# Shaping a minibinder for Salmonella PhoP

PhoP is a transcriptional regulator of virulence in *Salmonella typhi*. The site considered here combines a helical surface of leucines and histidines with neighboring loops.

Target sequence: MMRVLVVEDNALLRHHLKVQLQDSGHQVDAAEDAREADYYLNEHLPDIAIVDLGLPDEDGLSLIRRWRSSDVSLPVLVLTAREGWQDKVEVLSSGADDYVTKPFHIEEVMARMQALMRRNSGLASQVINISPFQVDLSRRELSVNEEVIKLTAFEYTIMETLIRNNGKVVSKDSLMLQLYPDAELRESHTIDVLMGRLRKKIQAQYPHDVITTVRGQGYLFELR

Starting binder, 64 residues long: SKKKKAEKLLNDFKEFMEMKIALILMAFKDEDNTIEEVEDNAEIQIRDFYEMYEYLIEQLNKLR

Co-folded model of the target and the binder:
């Protein structure tokens, strides 16, 4: 039940992904290069993007970085042939939310997509208010002093979880389960990368440390 | 050109096939898999291969 943007240069793999995702009940736009990907992103407003790194016109990591610079926040799942942990850190540092290594089973792609698209559907029209922070649960938006901070889907989920647990330590394992409930566990570096990105965005608008790392335990939101 | 487009389609198909073969070989190398699990995986990948072979033929015919 999602609108999926697939960005893949290989015509056979692109078609295979399209058919498999459509058979699972999703709407699919399939782009063969970065230009088409930008068109579908802006004109069809997809819920999630699956991006292969090997594009003919623009490197897939460059595409993702450009999207994030332009405040595009939709979940991004990367398809990659690289298996090194440093390459995986680079993928996540680009602003991608998760990755699948090639070769892959389509079921793995679908499971990671579903983890990225987890929703808080029972909380429409609610706002959590811990001044000066506000979380609009229906819009999935964080604001500070009434100014919206643009977050990716996973950055928002982390911040919502921390704010709901104001004053309490949230473990890295708990955050991983919130983000990736059905997927193979990622290395703990994934949370550290996302947390660093989140801190920078908050500090641009609120120059005080509100997220504390509790070594060996996790992370804590605490107003000061 | 039509010739360059056909070459890309064939190379794309080659890469797709290589991915499916790799999945079959990985299942065979996994000592935790039973013979039946290896066979079931291979059947899935071969079905996907056949469906994409039909798609390849359709795309090549459009270039004629």
């Amino acid at each position: 039940m999602m609108r999926v943007l697939v960005v893949e240069d290989n015509a056979l793999l692109r078609h295979h992904l399209k058919v498999q995702l459509q058979d699972s009940g999703h709407q699919v736009d399939a782009a063969e290069d970065a230009r088409e990907a930008d068109y579908y992103l802006n004109e069809h407003l997809p819920d999630i993007a699956i991006v292969d790194l090997g594009l003919p016109d623009e490197d897939g990591l460059s595409l993702i970085r450009r999207w994030r610079s332009s405040d595009v926040s939709l979940p991004v799942l990367v398809l990659t042939a690289r298996e090194g942990w440093q390459d995986k850190v680079e993928v996540l540092s680009s602003g991608a939310d998760d990755y699948v290594t090639k070769p892959f089973h389509i079921e793995e792609v679908m499971a990671r997509m579903q983890a990225l698209m987890r929703r808080n559907s029972g909380l429409a029209s609610q706002v959590i208010n811990i001044s000066p922070f506000q979380v609009d649960l229906s819009r999935r938006e964080l604001s500070v002093n009434e100014e919206v901070i643009k977050l990716t889907a996973f950055e928002y989920t982390i911040m919502e979880t921390l704010i709901r647990n104001n004053g309490k330590v949230v473990s890295k394992d708990s955050l991983m389960l919130q983000l990736y409930p059905d997927a193979e566990l990622r290395e703990s570096h994934t949370i550290d990368v996302l947390m660093g990105r989140l801190r920078k965005k908050i500090q641009a608008q609120y120059p005080h440390d509100v997220i504390t790392t509790v070594r060996g335990q996790g992370y804590l939101f605490e107003l000061r | 050109s039509k010739k360059k487009k056909a070459e890309k389609l064939l190379n794309d198909f080659k890469e797709f096939m290589e991915m499916k073969i790799a999945l079959i070989l990985m299942a065979f190398k996994d000592e935790d898999n039973t013979i039946e699990e290896v066979e079931d995986n291979a059947e899935i990948q071969i079905r996907d291969f056949y469906e994409m072979y039909e798609y390849l033929i359709e795309q090549l015919n459009k270039l004629r």

The binder's first helix runs from target D9 and N10, across L12 and L13, to the loop around P103. Its second helix meets target L12, H15 and H16. All structures and outcomes here are computed, and none is confirmed by experiment. Each candidate adds binder mutations to the parent sequence, the best design so far.

## Candidate 1

Is M19→F/L23→Y/M52→Q predicted to bind less or more avidly than the starting binder? Less avidly. Binder F19 extends methionine's contact with target P103 to K102 and F104, and Y23 keeps leucine's loop contacts, but Q52 loses target H15. Added polarity at 23 or 52 may outweigh the wider packing.

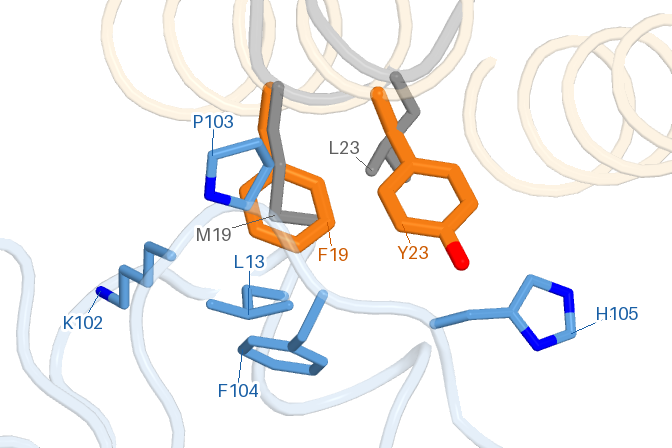
L23→Y and M19→F beside target L13 and K102 to H105, with old side chains gray, new ones orange and target residues blue. Each close-up shows one of several predicted models, with close polar atoms joined by dashes; some don't hold up in repeat predictions, and the text doesn't count them.

## Candidate 2

Is D12→M/F13→Q/L56→M a help, a hindrance or neither for modelled binding? A large hindrance. The binder can no longer be placed reliably. Its D12 hydrogen bonds to target N10 and A11 in the parent, while F13 rests against target L12 and L56 grazes it. Losing the carboxylate or the aromatic ring could loosen this end.

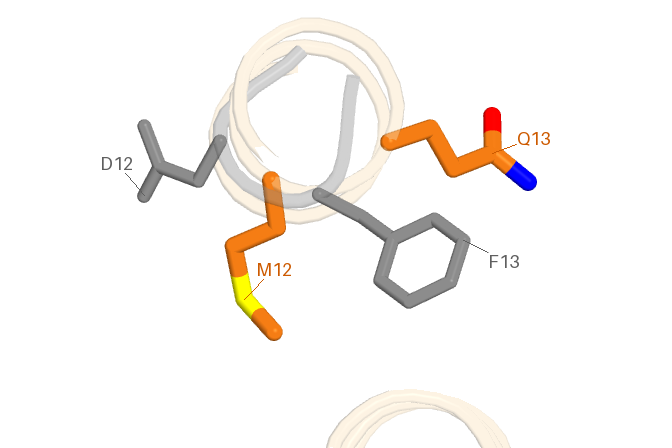
D12→M and F13→Q, with the parent overlaid on the candidate.

## Candidate 3

Should M19→F/E39→L/M52→A count as a predicted gain of binding? Yes, and it becomes the parent sequence. Binder F19 again spans target K102, P103 and F104, while L39 stays off the interface. A52 gives up most of methionine's packing, and binder K20 now meets target H16. An aromatic ring suits proline's flat face, but F19 also appears in candidate 1, so the accompanying mutations matter.

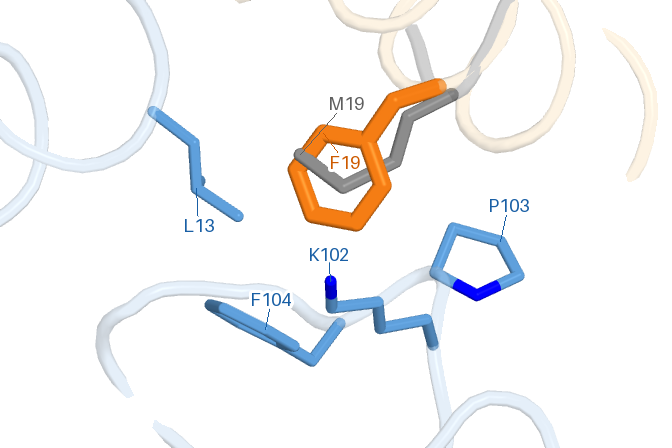
M19→F beside target L13, K102, P103 and F104.

## Candidate 4

Should we expect E18→Q/F19→M/D48→Y/E51→D to bind less or more tightly? About equally, so the parent stays. Binder M19 trades target K102 for L13, and Q18 has no steady partner. Y48 reaches beyond target H16 to Q20 and I106, while D51 hydrogen bonds to target H15. Gains and losses may cancel, including possible repulsion between binder D30 and target E184.

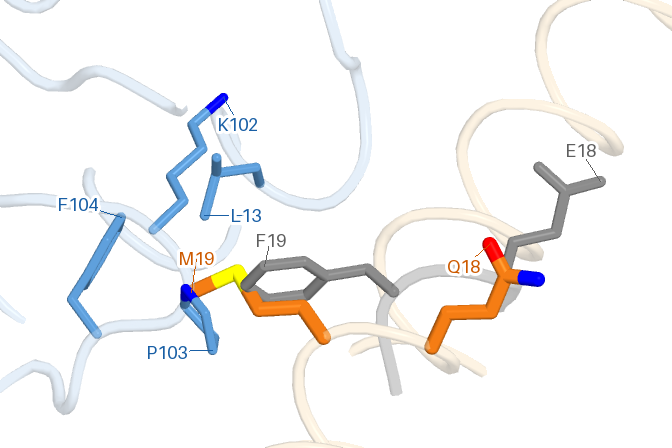
F19→M and E18→Q with target L13, K102, P103 and F104.

## Candidate 5

What is the computed verdict on D12→H/K20→S? A hindrance. Binder H12 keeps the hydrogen bonds to target N10 and A11, but the short S20 loses lysine's hold on target H16. Binder K8 also loses its hydrogen bond to target D9, and F13 leaves target L12. Either mutation could be responsible.

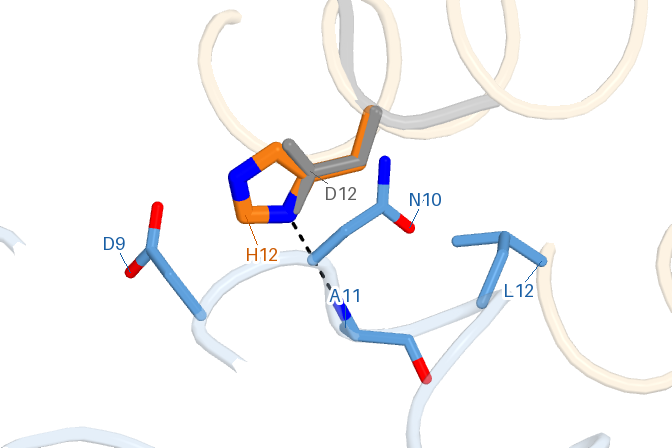
D12→H beside target D9, N10, A11 and L12.

## Candidate 6

Does D32→S/E43→D/D48→Y/F49→I gain binding in the prediction? Yes, and all four mutations carry forward. Where binder D48 touches only target H16, the longer tyrosine also packs against target Q20 and hydrogen bonds to it. The other three positions have no steady target contact, though they could influence the binder's fold, so tyrosine cannot claim the credit.

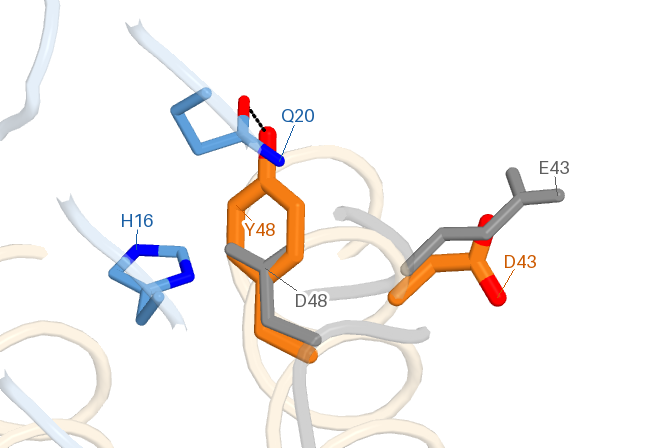
D48→Y and E43→D with target H16 and Q20.

## Candidate 7

Is modelled binding weaker or stronger with K8→R/A22→V/N41→S? Weaker. Binder R8 preserves the salt bridge and hydrogen bond to target D9, V22 meets target P103 more fully than alanine, and position 41 still only brushes target H105. These contacts do not explain the loss.

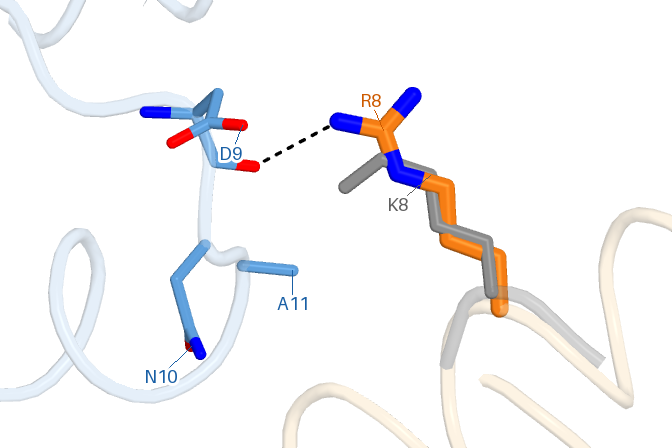
K8→R beside target D9, N10 and A11.

## Candidate 8

Would F16→T/L23→R help or hinder predicted binding? It hinders greatly, leaving the binder's position uncertain. In the parent, F16 covers target L12, L13 and H16, and L23 lies against target P103, F104 and H105. A small polar residue and a charged one probably make poor substitutes at these two hydrophobic contacts.

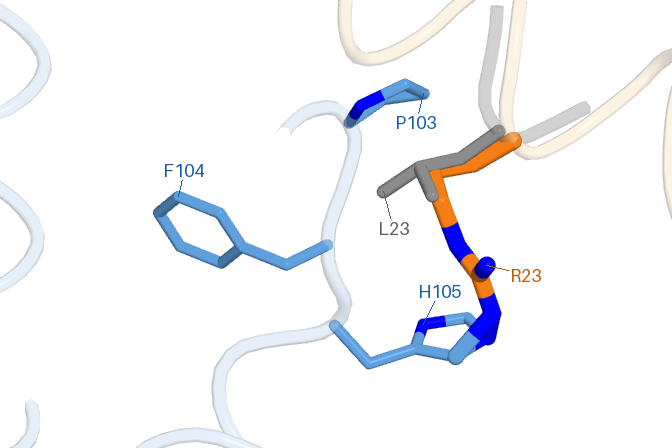
L23→R with target P103, F104 and H105.

## Candidate 9

Is D12→V/F16→Q/F19→W expected to be a gain-of-binding variant? No, it loses heavily. The binder shifts: V12 packs against target N10, L12 and L13 without aspartate's hydrogen bonds, Q16 leaves those leucines, and W19 moves to target H105 and E107. Binder K8 also loses its salt bridge. The new contacts apparently cannot replace the original arrangement.

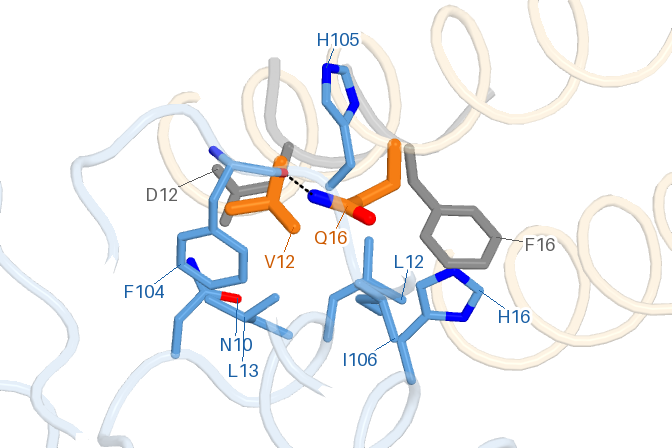
F16→Q and D12→V, with the parent overlaid, near target N10, L12, L13, H16 and F104 to I106.

## Candidate 10

Is N11→K/M17→S a computed help, a hindrance or neither? A slight help, giving a new parent sequence. Neither position touches the target steadily before or after, and binder E15 loses its hydrogen bond to target N10. The contacts leave this small gain unexplained.

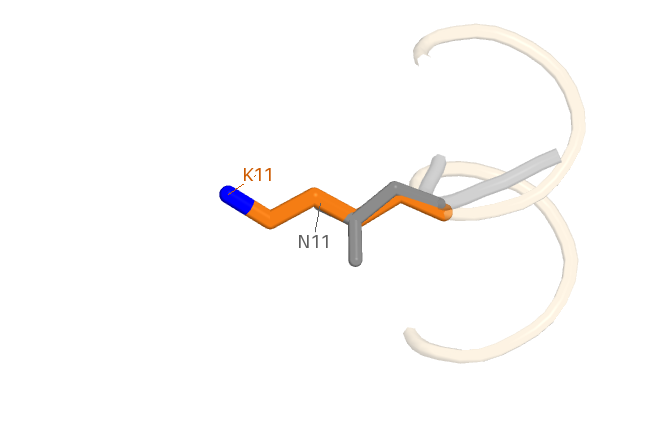
N11→K on the binder.

## Candidate 11

Does F13→Y/E51→Q bind less or more avidly in the prediction? About equally, and the parent is kept. Binder Y13 rests on target L12 as phenylalanine does, suggesting that either ring serves, and position 51 still just grazes target Q20. Elsewhere, binder E15 regains target N10 while A52 loses its packing against target L12.

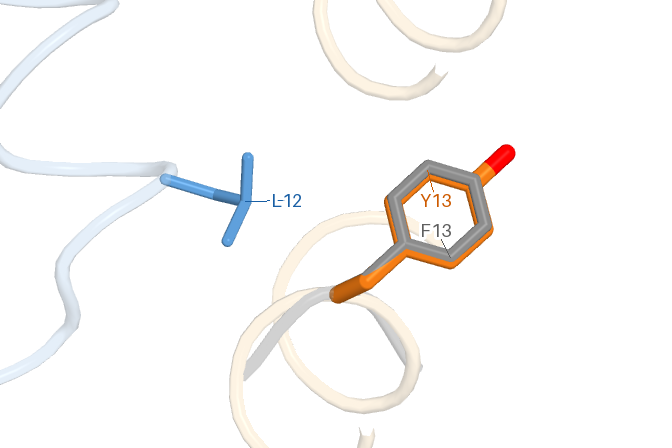
F13→Y beside target L12.

## Candidate 12

Can M26→L/A52→I be called a predicted gain? No, it is a large loss, with no reliable placement. The parent's M26 contacts target P103, and its A52 contacts target L12. Methionine fits at 52 in the starting binder, so isoleucine's branched shape is a likelier problem than size alone, though L26 may contribute.

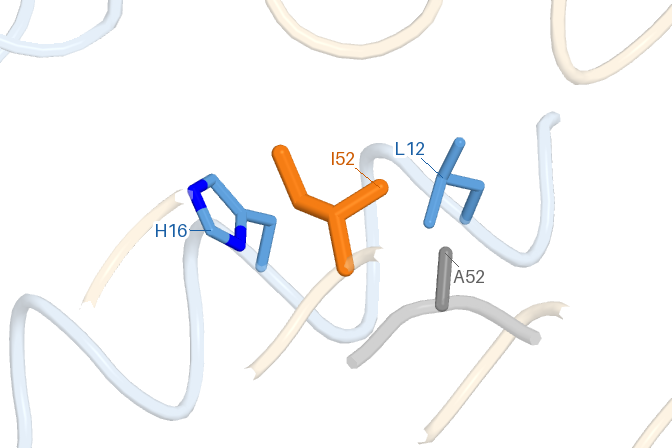
A52→I with target L12 and H16.

## Candidate 13

Does S32→D/N41→S/Y48→D help or hinder modelled binding? Neither, really, so the parent stands. Binder D48 keeps target H16 but loses Q20, while positions 32 and 41 remain peripheral. New contacts, including a hydrogen bond from binder E51 to target H15, may compensate.

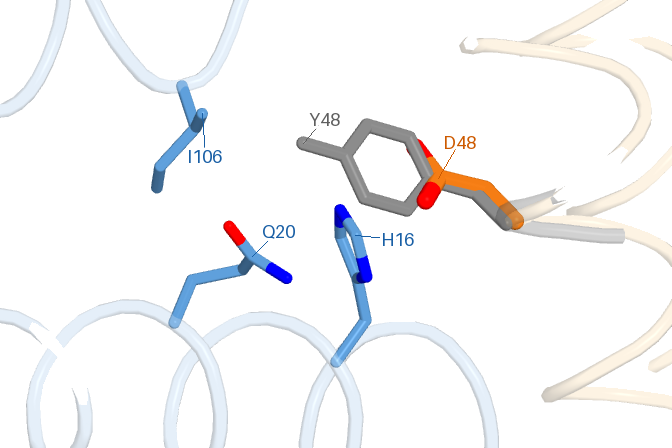
Y48→D with target H16, Q20 and I106.

## Candidate 14

Is expected affinity lower or higher with L39→I/Y48→D? About the same, and neither mutation is kept. Binder position 39 remains off the interface, and D48 again gives up target Q20 while retaining H16. Tyrosine's extra reach therefore seems dispensable.

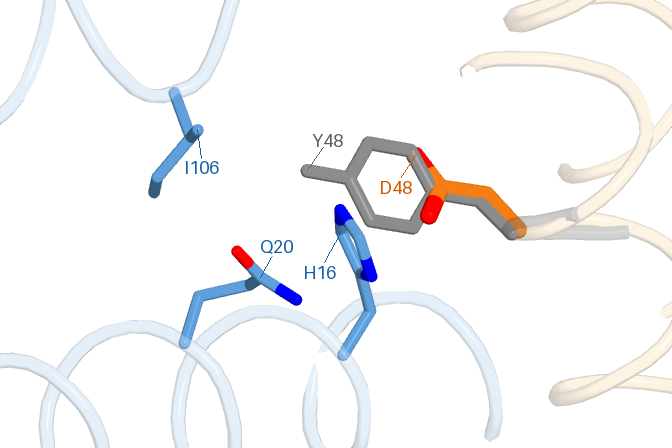
Y48→D near target H16, Q20 and I106.

## Candidate 15

Should F19→N/M26→Q/Y48→D be considered a computed gain? No, it is roughly neutral, and the parent stays. Binder N19 keeps only target P103, Q26 scarcely reaches that proline, and D48 loses target Q20. Binder K20 also stops packing against target H16. The contacts do not explain why so much lost packing is tolerated.

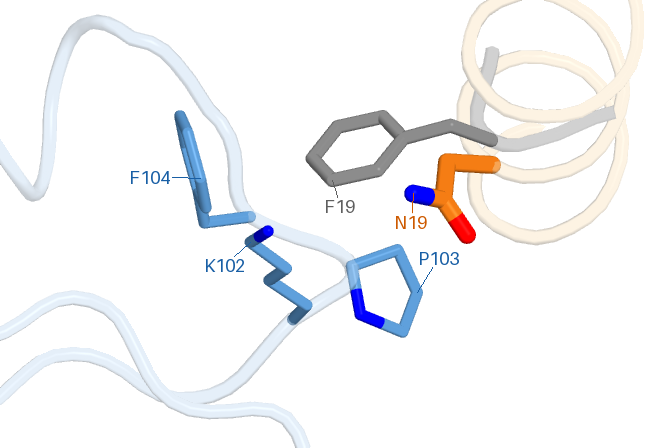
F19→N beside target K102, P103 and F104.

## Candidate 16

What is the verdict on D12→T/Y48→N for predicted binding? A large hindrance, and no dependable binding arrangement emerges. The parent's D12 hydrogen bonds to target N10 and A11, while Y48 lies against target H16 and Q20. Position 48 tolerates aspartate, which is similar in size to asparagine, so suspicion falls mainly on losing D12.

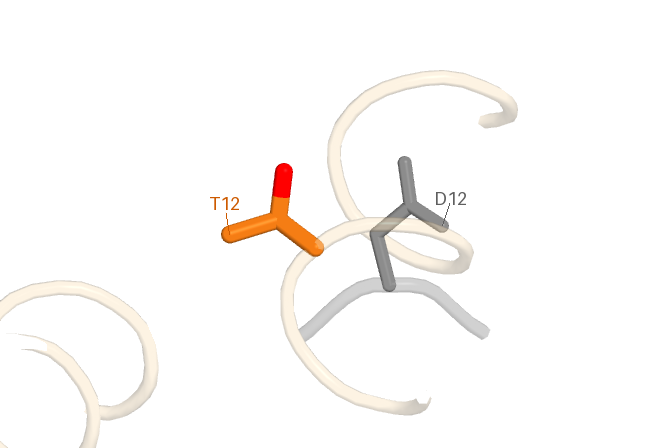
D12→T, with the parent overlaid on the candidate.

## The final design

The best design is candidate 10, which also carries the mutations of candidates 3 and 6. It is predicted to bind far better than the starting binder, with a confidently modelled interface.

Final sequence: SKKKKAEKLLKDFKEFSEFKIALILMAFKDESNTIEEVLDNADIQIRYIYEAYEYLIEQLNKLR

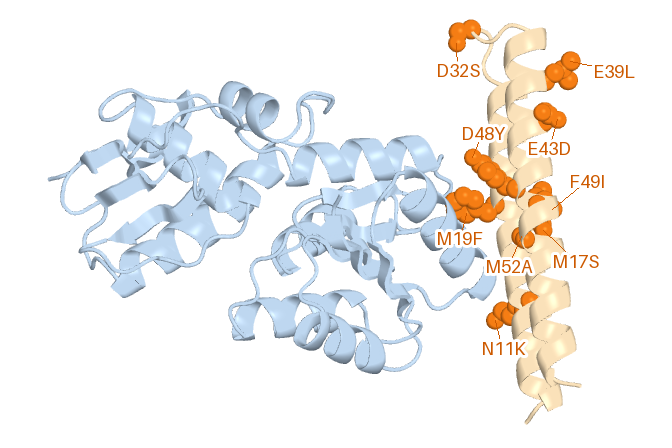
The final complex, with the target pale blue, the binder pale orange and side chains that differ from the start as orange spheres.

## What PhoP wants from a binder

The predictions favor a polar anchor on the first helix, with binder K8 pairing with target D9, and D12 hydrogen bonding to target N10 and A11. Aspartate plausibly suits the exposed backbone where the target's helix begins. Every candidate that replaces it fares worse, though always alongside other mutations.

Next to that anchor, they favor a hydrophobic stripe: an aromatic ring at 13 on target L12, F16 across target L12, L13 and H16, and L23 against target P103 to H105. Binder F19 and M26 extend the stripe, although one candidate tolerates polar residues at both, and the long K20 reaches target H16. On the second helix, A52 and Y55 cover target L12, while 48 accepts tyrosine or aspartate.

The combined mutations argue against polar replacements at 16 and 23, glutamine at 13 and, tentatively, isoleucine at 52. Extra contacts at the edges do not reliably improve predicted binding, so preserving the anchor and the center of the stripe comes first.